Designing a nanobody against a CENP-V/GFA domain-containing protein

The target is a CENP-V/GFA domain-containing protein from leotiomyceta.

Target sequence: MSSGSCWCGNIKYEFDGDSKHVILCHCLTCQKISGATNTANIPVARDKLTVTSGSPKSHTEKHEDGFNLTKFFCGDCGTTLYKQADADMFATVSLVQAGTLDGPAKDKISQPSAELNVKVRQPWLAEVGAAAQKQGFV

Starting nanobody, numbered sequentially rather than by an antibody scheme: QWQLVESGGGLVQAGGSLRLSCTASGFTFSDRVNGWYRQTAGNEREWVAFIYLRGTTEYADSVKGRFTISRDNAKNTVYLQMNSLKPEDTAVYYCATLRILEDFRLSWGQGTPVTVSS

All structures and binding changes here are computed predictions, not laboratory measurements.

The first design mutates the binder's Ile100 to Val and Leu106 to Trp, both in CDR3, and predicted affinity is higher. Valine keeps isoleucine's contacts with target Met89 and Phe90 and adds Pro43 and Val93, suggesting that it fits this hydrophobic patch better. Leu106 only grazes target Lys134, whereas the larger tryptophan rests against Val138. Either mutation could be responsible, and this design becomes the parent, the basis for further mutations.

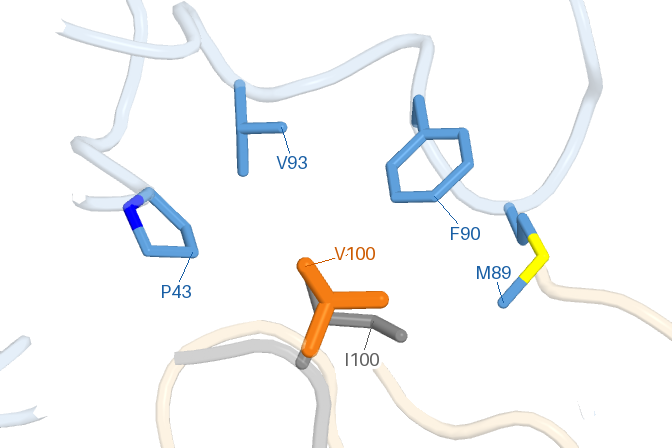
Ile100 to Val, with the old side chain gray, the new one orange, and target Pro43, Met89, Phe90 and Val93 blue. Each close-up shows one of several predicted models, with close polar atoms joined by dashes; the discussion ignores those that don't recur across predictions.

In CDR2, Arg54 to Val with Thr56 to His sends computed binding far down. In the parent, both backbones hydrogen-bond to target Asp88, as does the threonine hydroxyl, and the arginine also touches target Ala91. Losing the hydroxyl may matter, but the mutant has no reliable pose to inspect. The parent stays.

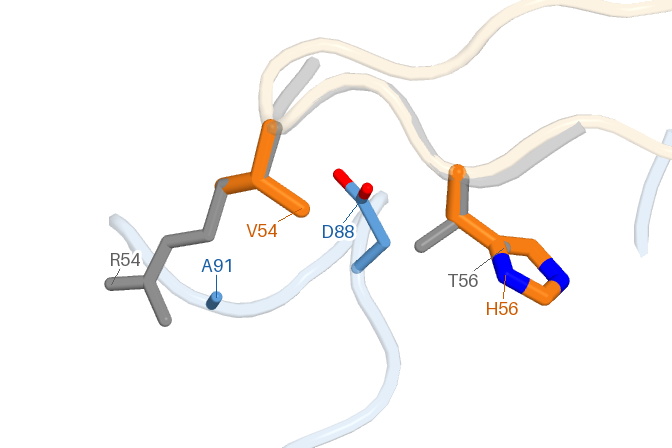
Arg54 to Val and Thr56 to His, laid onto the parent's pose beside target Asp88 and Ala91.

A design combining Phe50 to Leu, Leu53 to Asp and Phe104 to Tyr comes out far behind in the prediction and is dropped. Tyr104 gains a hydrogen bond to the backbone of target Phe137, but the pose shifts. Leu50 hardly reaches target Val138, and binder residues 52 to 54 lose contacts with Asp88. Asp53 also gives up leucine's packing on target Met89, and its charge may repel Asp88.

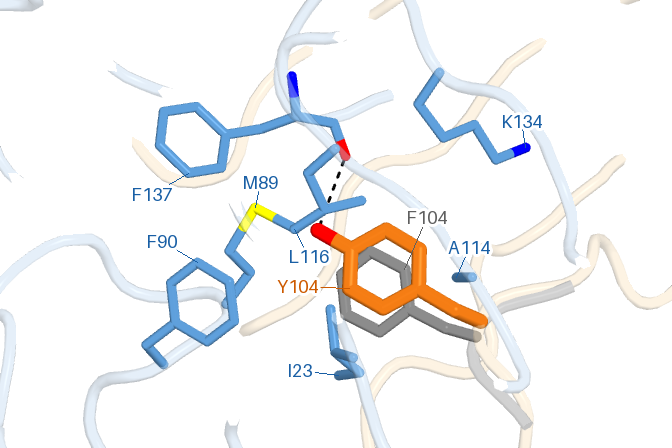
Phe104 to Tyr among target Ile23, Met89, Phe90, Leu116 and Phe137.

With Tyr52 to Leu, Leu53 to Ile, Arg54 to Gly and Phe104 to Asn, the nanobody is predicted to bind much more weakly. It cannot be placed with confidence, and the parent stands. The original CDR2 residues cover target Asp88 and Met89, while Phe104 sits among target Ile23, Met89, Phe90, Ala114 and Leu116. A small polar asparagine probably suits that greasy pocket poorly.

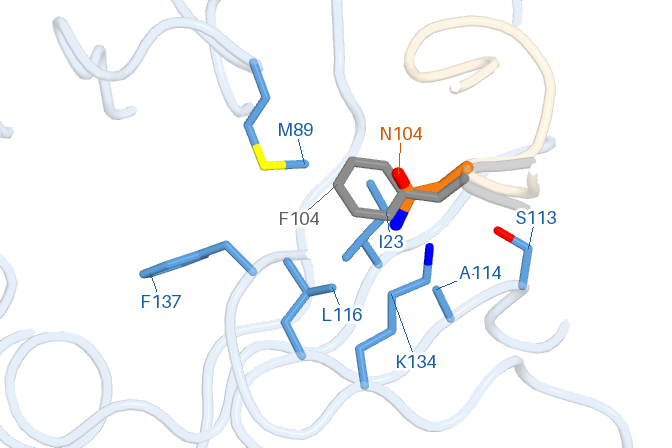
Phe104 to Asn near target Ile23, Met89, Ala114 and Leu116.

Computed binding goes up with Phe50 to Tyr, Gly55 to Arg and Arg99 to Tyr, making this the new parent. Either ring at 50 lies against target Val138. Arg55 loses glycine's backbone hydrogen bond to target Asp88, and position 99 has no stable contact before or after. Elsewhere, Leu101 gains target Ala45 while Val100 loses Pro43. These contacts do not readily explain the gain.

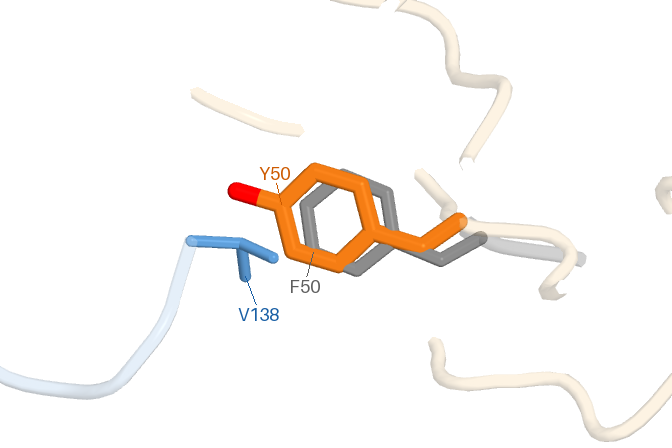
Phe50 to Tyr beside target Val138.

Mutating Arg54 to Thr and Thr56 to Lys is predicted to be harmful, so neither is kept. Thr54 retains the backbone hydrogen bond to target Asp88 and adds a side-chain bond, but Lys56 loses all of threonine's hold on that aspartate. A hydroxyl at 54 apparently cannot make up for this, nor does lysine's positive charge guarantee a salt bridge.

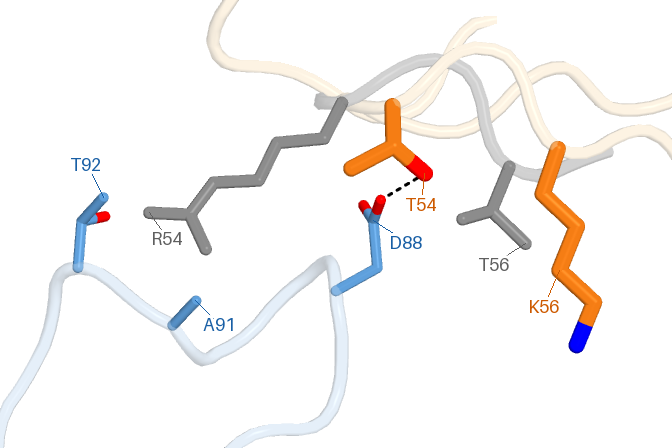
Arg54 to Thr and Thr56 to Lys near target Asp88, Ala91 and Thr92.

Reverting Tyr50 to Phe, Arg55 to Gly, Val100 to Ile and Trp106 to Leu lowers predicted affinity, and the parent is retained. Gly55 recovers its bond to target Asp88, and contacts at 50 and 106 change little. Ile100 keeps target Val93 but loses Met89 and Phe90, which is consistent with valine fitting better, although its effect is not isolated.

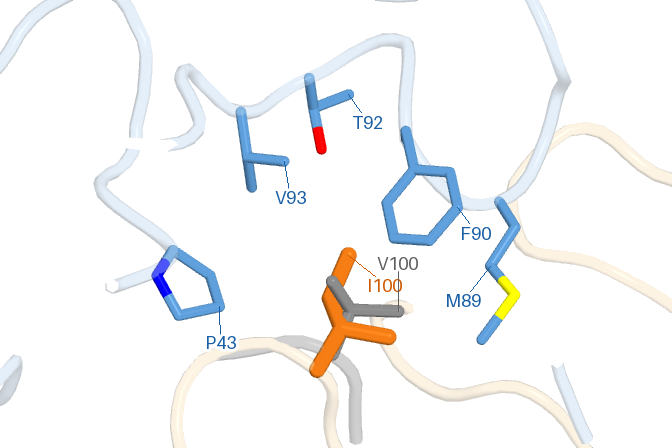
Val100 to Ile among target Pro43, Met89, Phe90 and Val93.

Tyr52 to Ile together with Asp103 to Leu falls far behind in the prediction and is discarded. In the parent, the Tyr52 ring lies over target Asp88 and Met89, and the Asp103 backbone bonds to target Ser113. Losing the ring or disturbing CDR3 could each be costly, but no dependable pose emerges to separate these ideas.

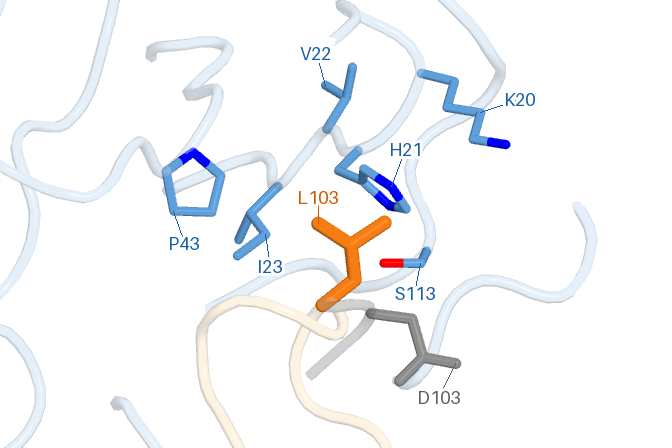
Asp103 to Leu near target Lys20, His21 and Ser113.

Predicted affinity is much lower with Tyr50 to Phe, Glu58 to Lys and Tyr99 to Arg, so the parent stays. Phe50 still meets target Val138, and neither 58 nor 99 has a lasting contact in either design. Yet Val100 loses target Met89, and Leu101 loses Pro43 and Val44. The added positive charge may act indirectly on how CDR3 sits.

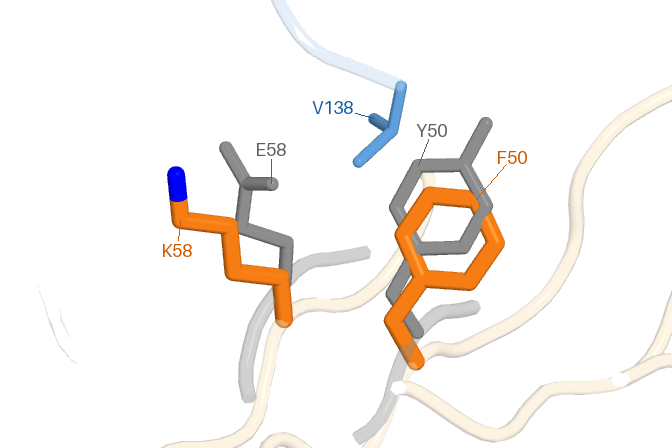
Tyr50 to Phe and Glu58 to Lys, with target Val138.

Pairing Tyr50 to Phe with Trp106 to Ile is predicted to be very harmful, and the pair is dropped. The mutant's placement is uncertain. In the parent, Tyr50 rests on target Val138 and Trp106 only brushes Lys134 and Val138, so direct contacts do not account for a loss this large.

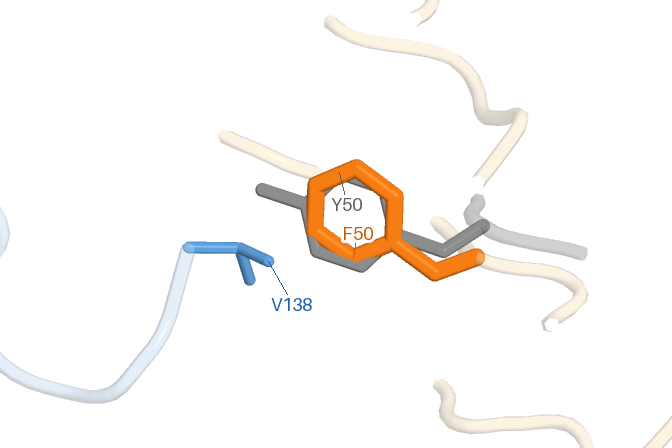
Tyr50 to Phe beside target Val138.

Computed binding goes down sharply for Tyr52 to Lys, Arg54 to Tyr, Val100 to Met and Asp103 to Ile. No trustworthy pose results, and none is kept. The parent's residues here touch target Asp88, Met89, Phe90, Val93 and Ser113, so both binding loops may be disturbed at once. Methionine, for example, may be too long for valine's place.

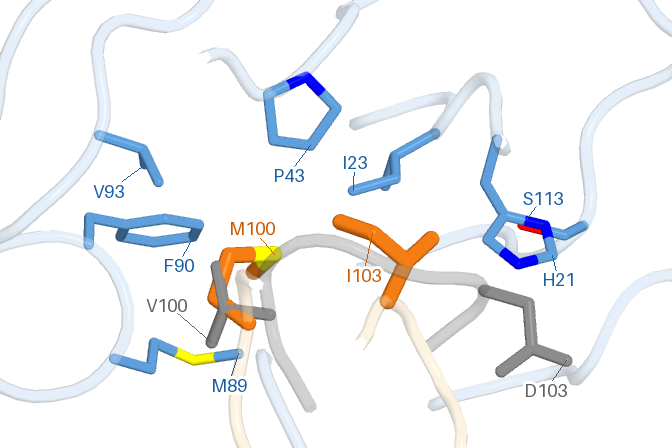
Val100 to Met and Asp103 to Ile near target His21, Met89, Phe90, Val93 and Ser113.

The design with Tyr50 to Phe, Leu53 to Pro, Tyr99 to Ser and Phe104 to Tyr is predicted to bind more tightly and becomes the parent. Tyr104 keeps the hydrophobic pocket filled, and although a backbone bond to target Lys134 goes, its hydroxyl bonds to the backbone of Phe137. Pro53 has no amide hydrogen to donate to target Asp88 but nestles against Asp88 and Met89, perhaps stiffening CDR2. Phe50 stays on target Val138, Ser99 makes no steady contact, and the backbones of Val100 and Leu101 gain bonds to target His21. Tyr104 also appears in the unsuccessful design with Leu50 and Asp53, so any benefit seems to depend on the accompanying mutations.

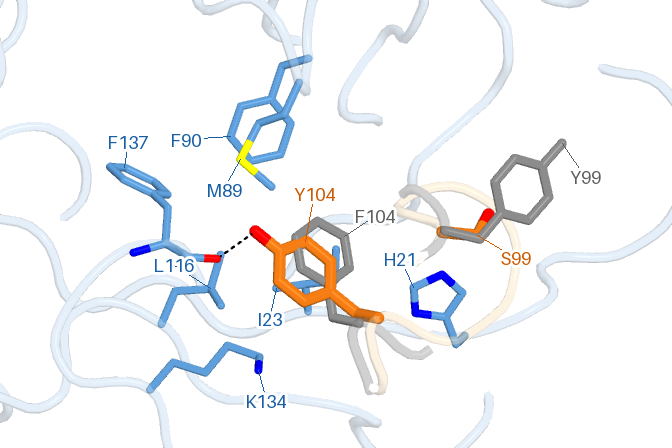
Phe104 to Tyr and Tyr99 to Ser, with target His21, Ile23, Met89, Leu116 and Phe137.

Tyr52 to Gly, Thr56 to Asn and Arg105 to Leu give a far lower predicted affinity and are set aside. Gly52 has no ring to cover target Met89, and both it and Asn56 scarcely reach Asp88. Leu105 touches target His21 but cannot reproduce arginine's hydrogen bonds to the backbones of target Ser113 and Ala130. The salt bridge from binder Glu102 to target Lys20 also disappears.

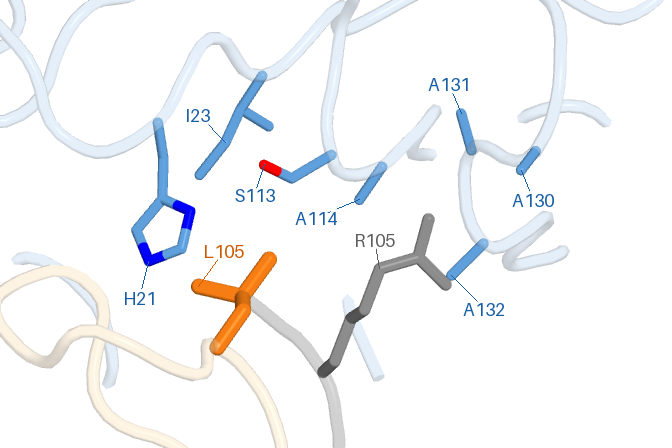
Arg105 to Leu near target His21, Ser113 and Ala130.

Returning Arg55 to Gly, Tyr104 to Phe and Trp106 to Leu puts the design behind in the prediction, leaving the parent in place. Gly55 regains its bond to target Asp88, and position 106 remains peripheral. Phe104 occupies the pocket without the bond to target Phe137, while binder Glu102 and Asp103 lose backbone bonds to target His21 and Ser113. A looser CDR3 may explain the decline.

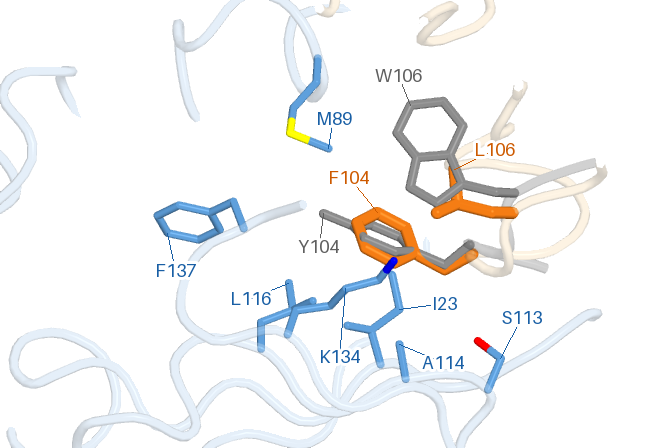
Tyr104 to Phe and Trp106 to Leu, with target Ile23, Ser113, Lys134 and Phe137.

Much weaker binding is predicted for Tyr52 to Arg, Pro53 to Tyr and Tyr104 to Val, which are not carried forward. With no credible pose, we can only reason from the parent. The CDR2 mutations alter the surface that meets target Asp88 and Met89, and valine is probably too short to fill the tyrosine's pocket.

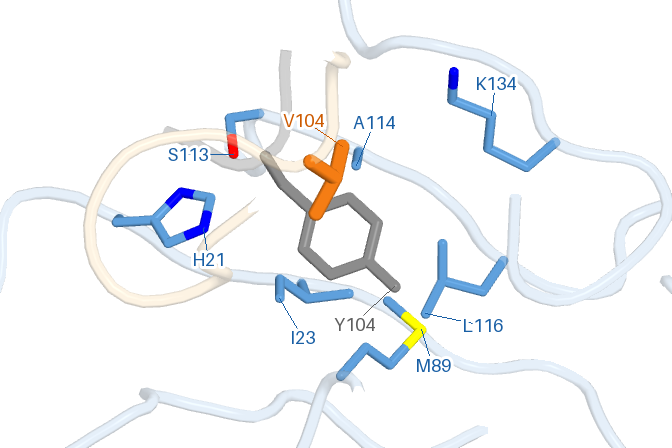
Tyr104 to Val near target Ile23, Met89, Ala114 and Leu116.

Computed binding goes down with Arg55 to Gly, Thr56 to Ser, Val100 to Ile and Tyr104 to Phe, and the parent holds. Gly55 again bonds to target Asp88, and Ser56 preserves threonine's contacts there, as their shared hydroxyl would suggest. The visible losses lie in CDR3, where Ile100 no longer touches target Val93 and Phe104 lacks the bond to Phe137.

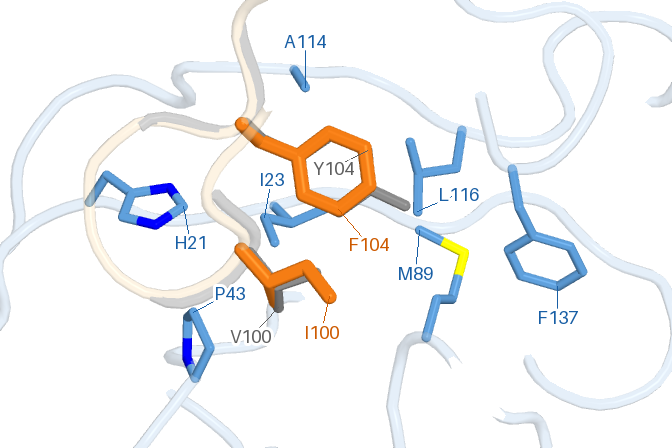
Tyr104 to Phe and Val100 to Ile among target His21, Ile23, Pro43, Met89 and Phe137.

Val33 to Phe, in CDR1, with Tyr104 to Asn is predicted to be strongly harmful, and neither is kept. The complex cannot be modelled reliably. Val33 touches target Met89 in the parent, so a bulky ring might crowd that spot, while Asn104 removes the aromatic ring from the neighbouring pocket.

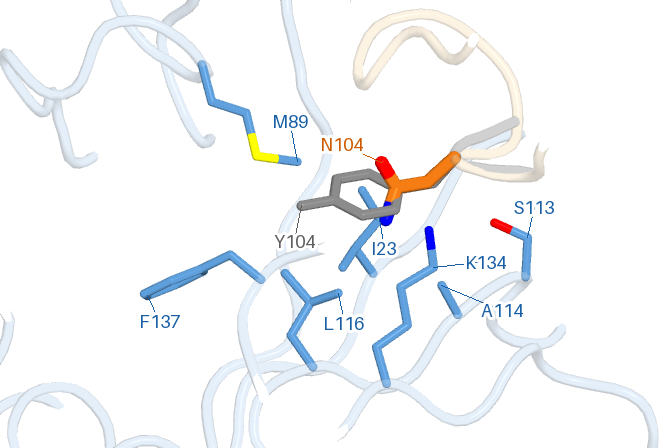
Tyr104 to Asn near target Ile23, Met89, Leu116 and Phe137.

The best design overall carries Leu53 to Pro, Gly55 to Arg, Arg99 to Ser, Ile100 to Val, Phe104 to Tyr and Leu106 to Trp. It comes out far ahead of the starting nanobody in the prediction, with a confidently modelled interface.

Final sequence: QWQLVESGGGLVQAGGSLRLSCTASGFTFSDRVNGWYRQTAGNEREWVAFIYPRRTTEYADSVKGRFTISRDNAKNTVYLQMNSLKPEDTAVYYCATLSVLEDYRWSWGQGTPVTVSS

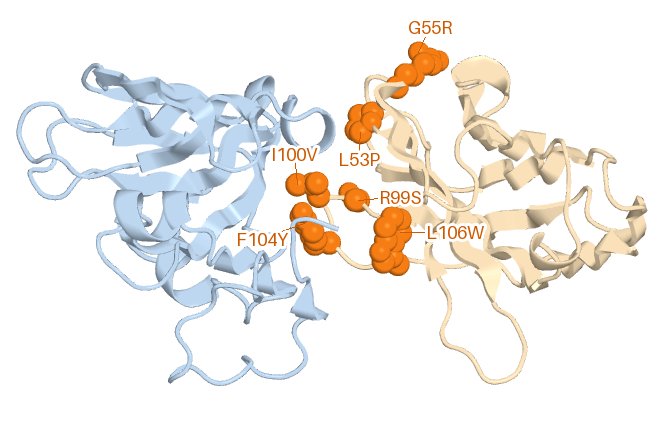
The whole final complex, with the target pale blue, the binder pale orange and side chains that differ from the start as orange spheres.

The predictions favor a binder that holds target Asp88 and Met89 with CDR2 and fills the adjoining hydrophobic surface with CDR3. Because mutations always come in groups, each preference is an inference. Around Asp88 and Met89, the favored binder residues are a compact Val33, an aromatic Tyr52, a nonpolar proline or leucine at 53 and a small hydroxyl-bearing residue at 56, with backbone hydrogen bonds from 54 and 56. Phenylalanine or tyrosine at 50 covers target Val138.

In CDR3, the predictions favor Val100 and Leu101 against target Pro43 and Val93, and an aromatic ring at 104, preferably tyrosine for its bond to target Phe137. Binder Glu102, Asp103 and Arg105 supply polar links to target Lys20, His21, Ser113 and Ala130. Arg55 and Trp106 also seem worth keeping, although their slight contacts do not show why. The changes to avoid are replacing Tyr52, shrinking 104, removing the hydroxyl at 56, making 103 hydrophobic and placing a negative charge at 53, next to target Asp88.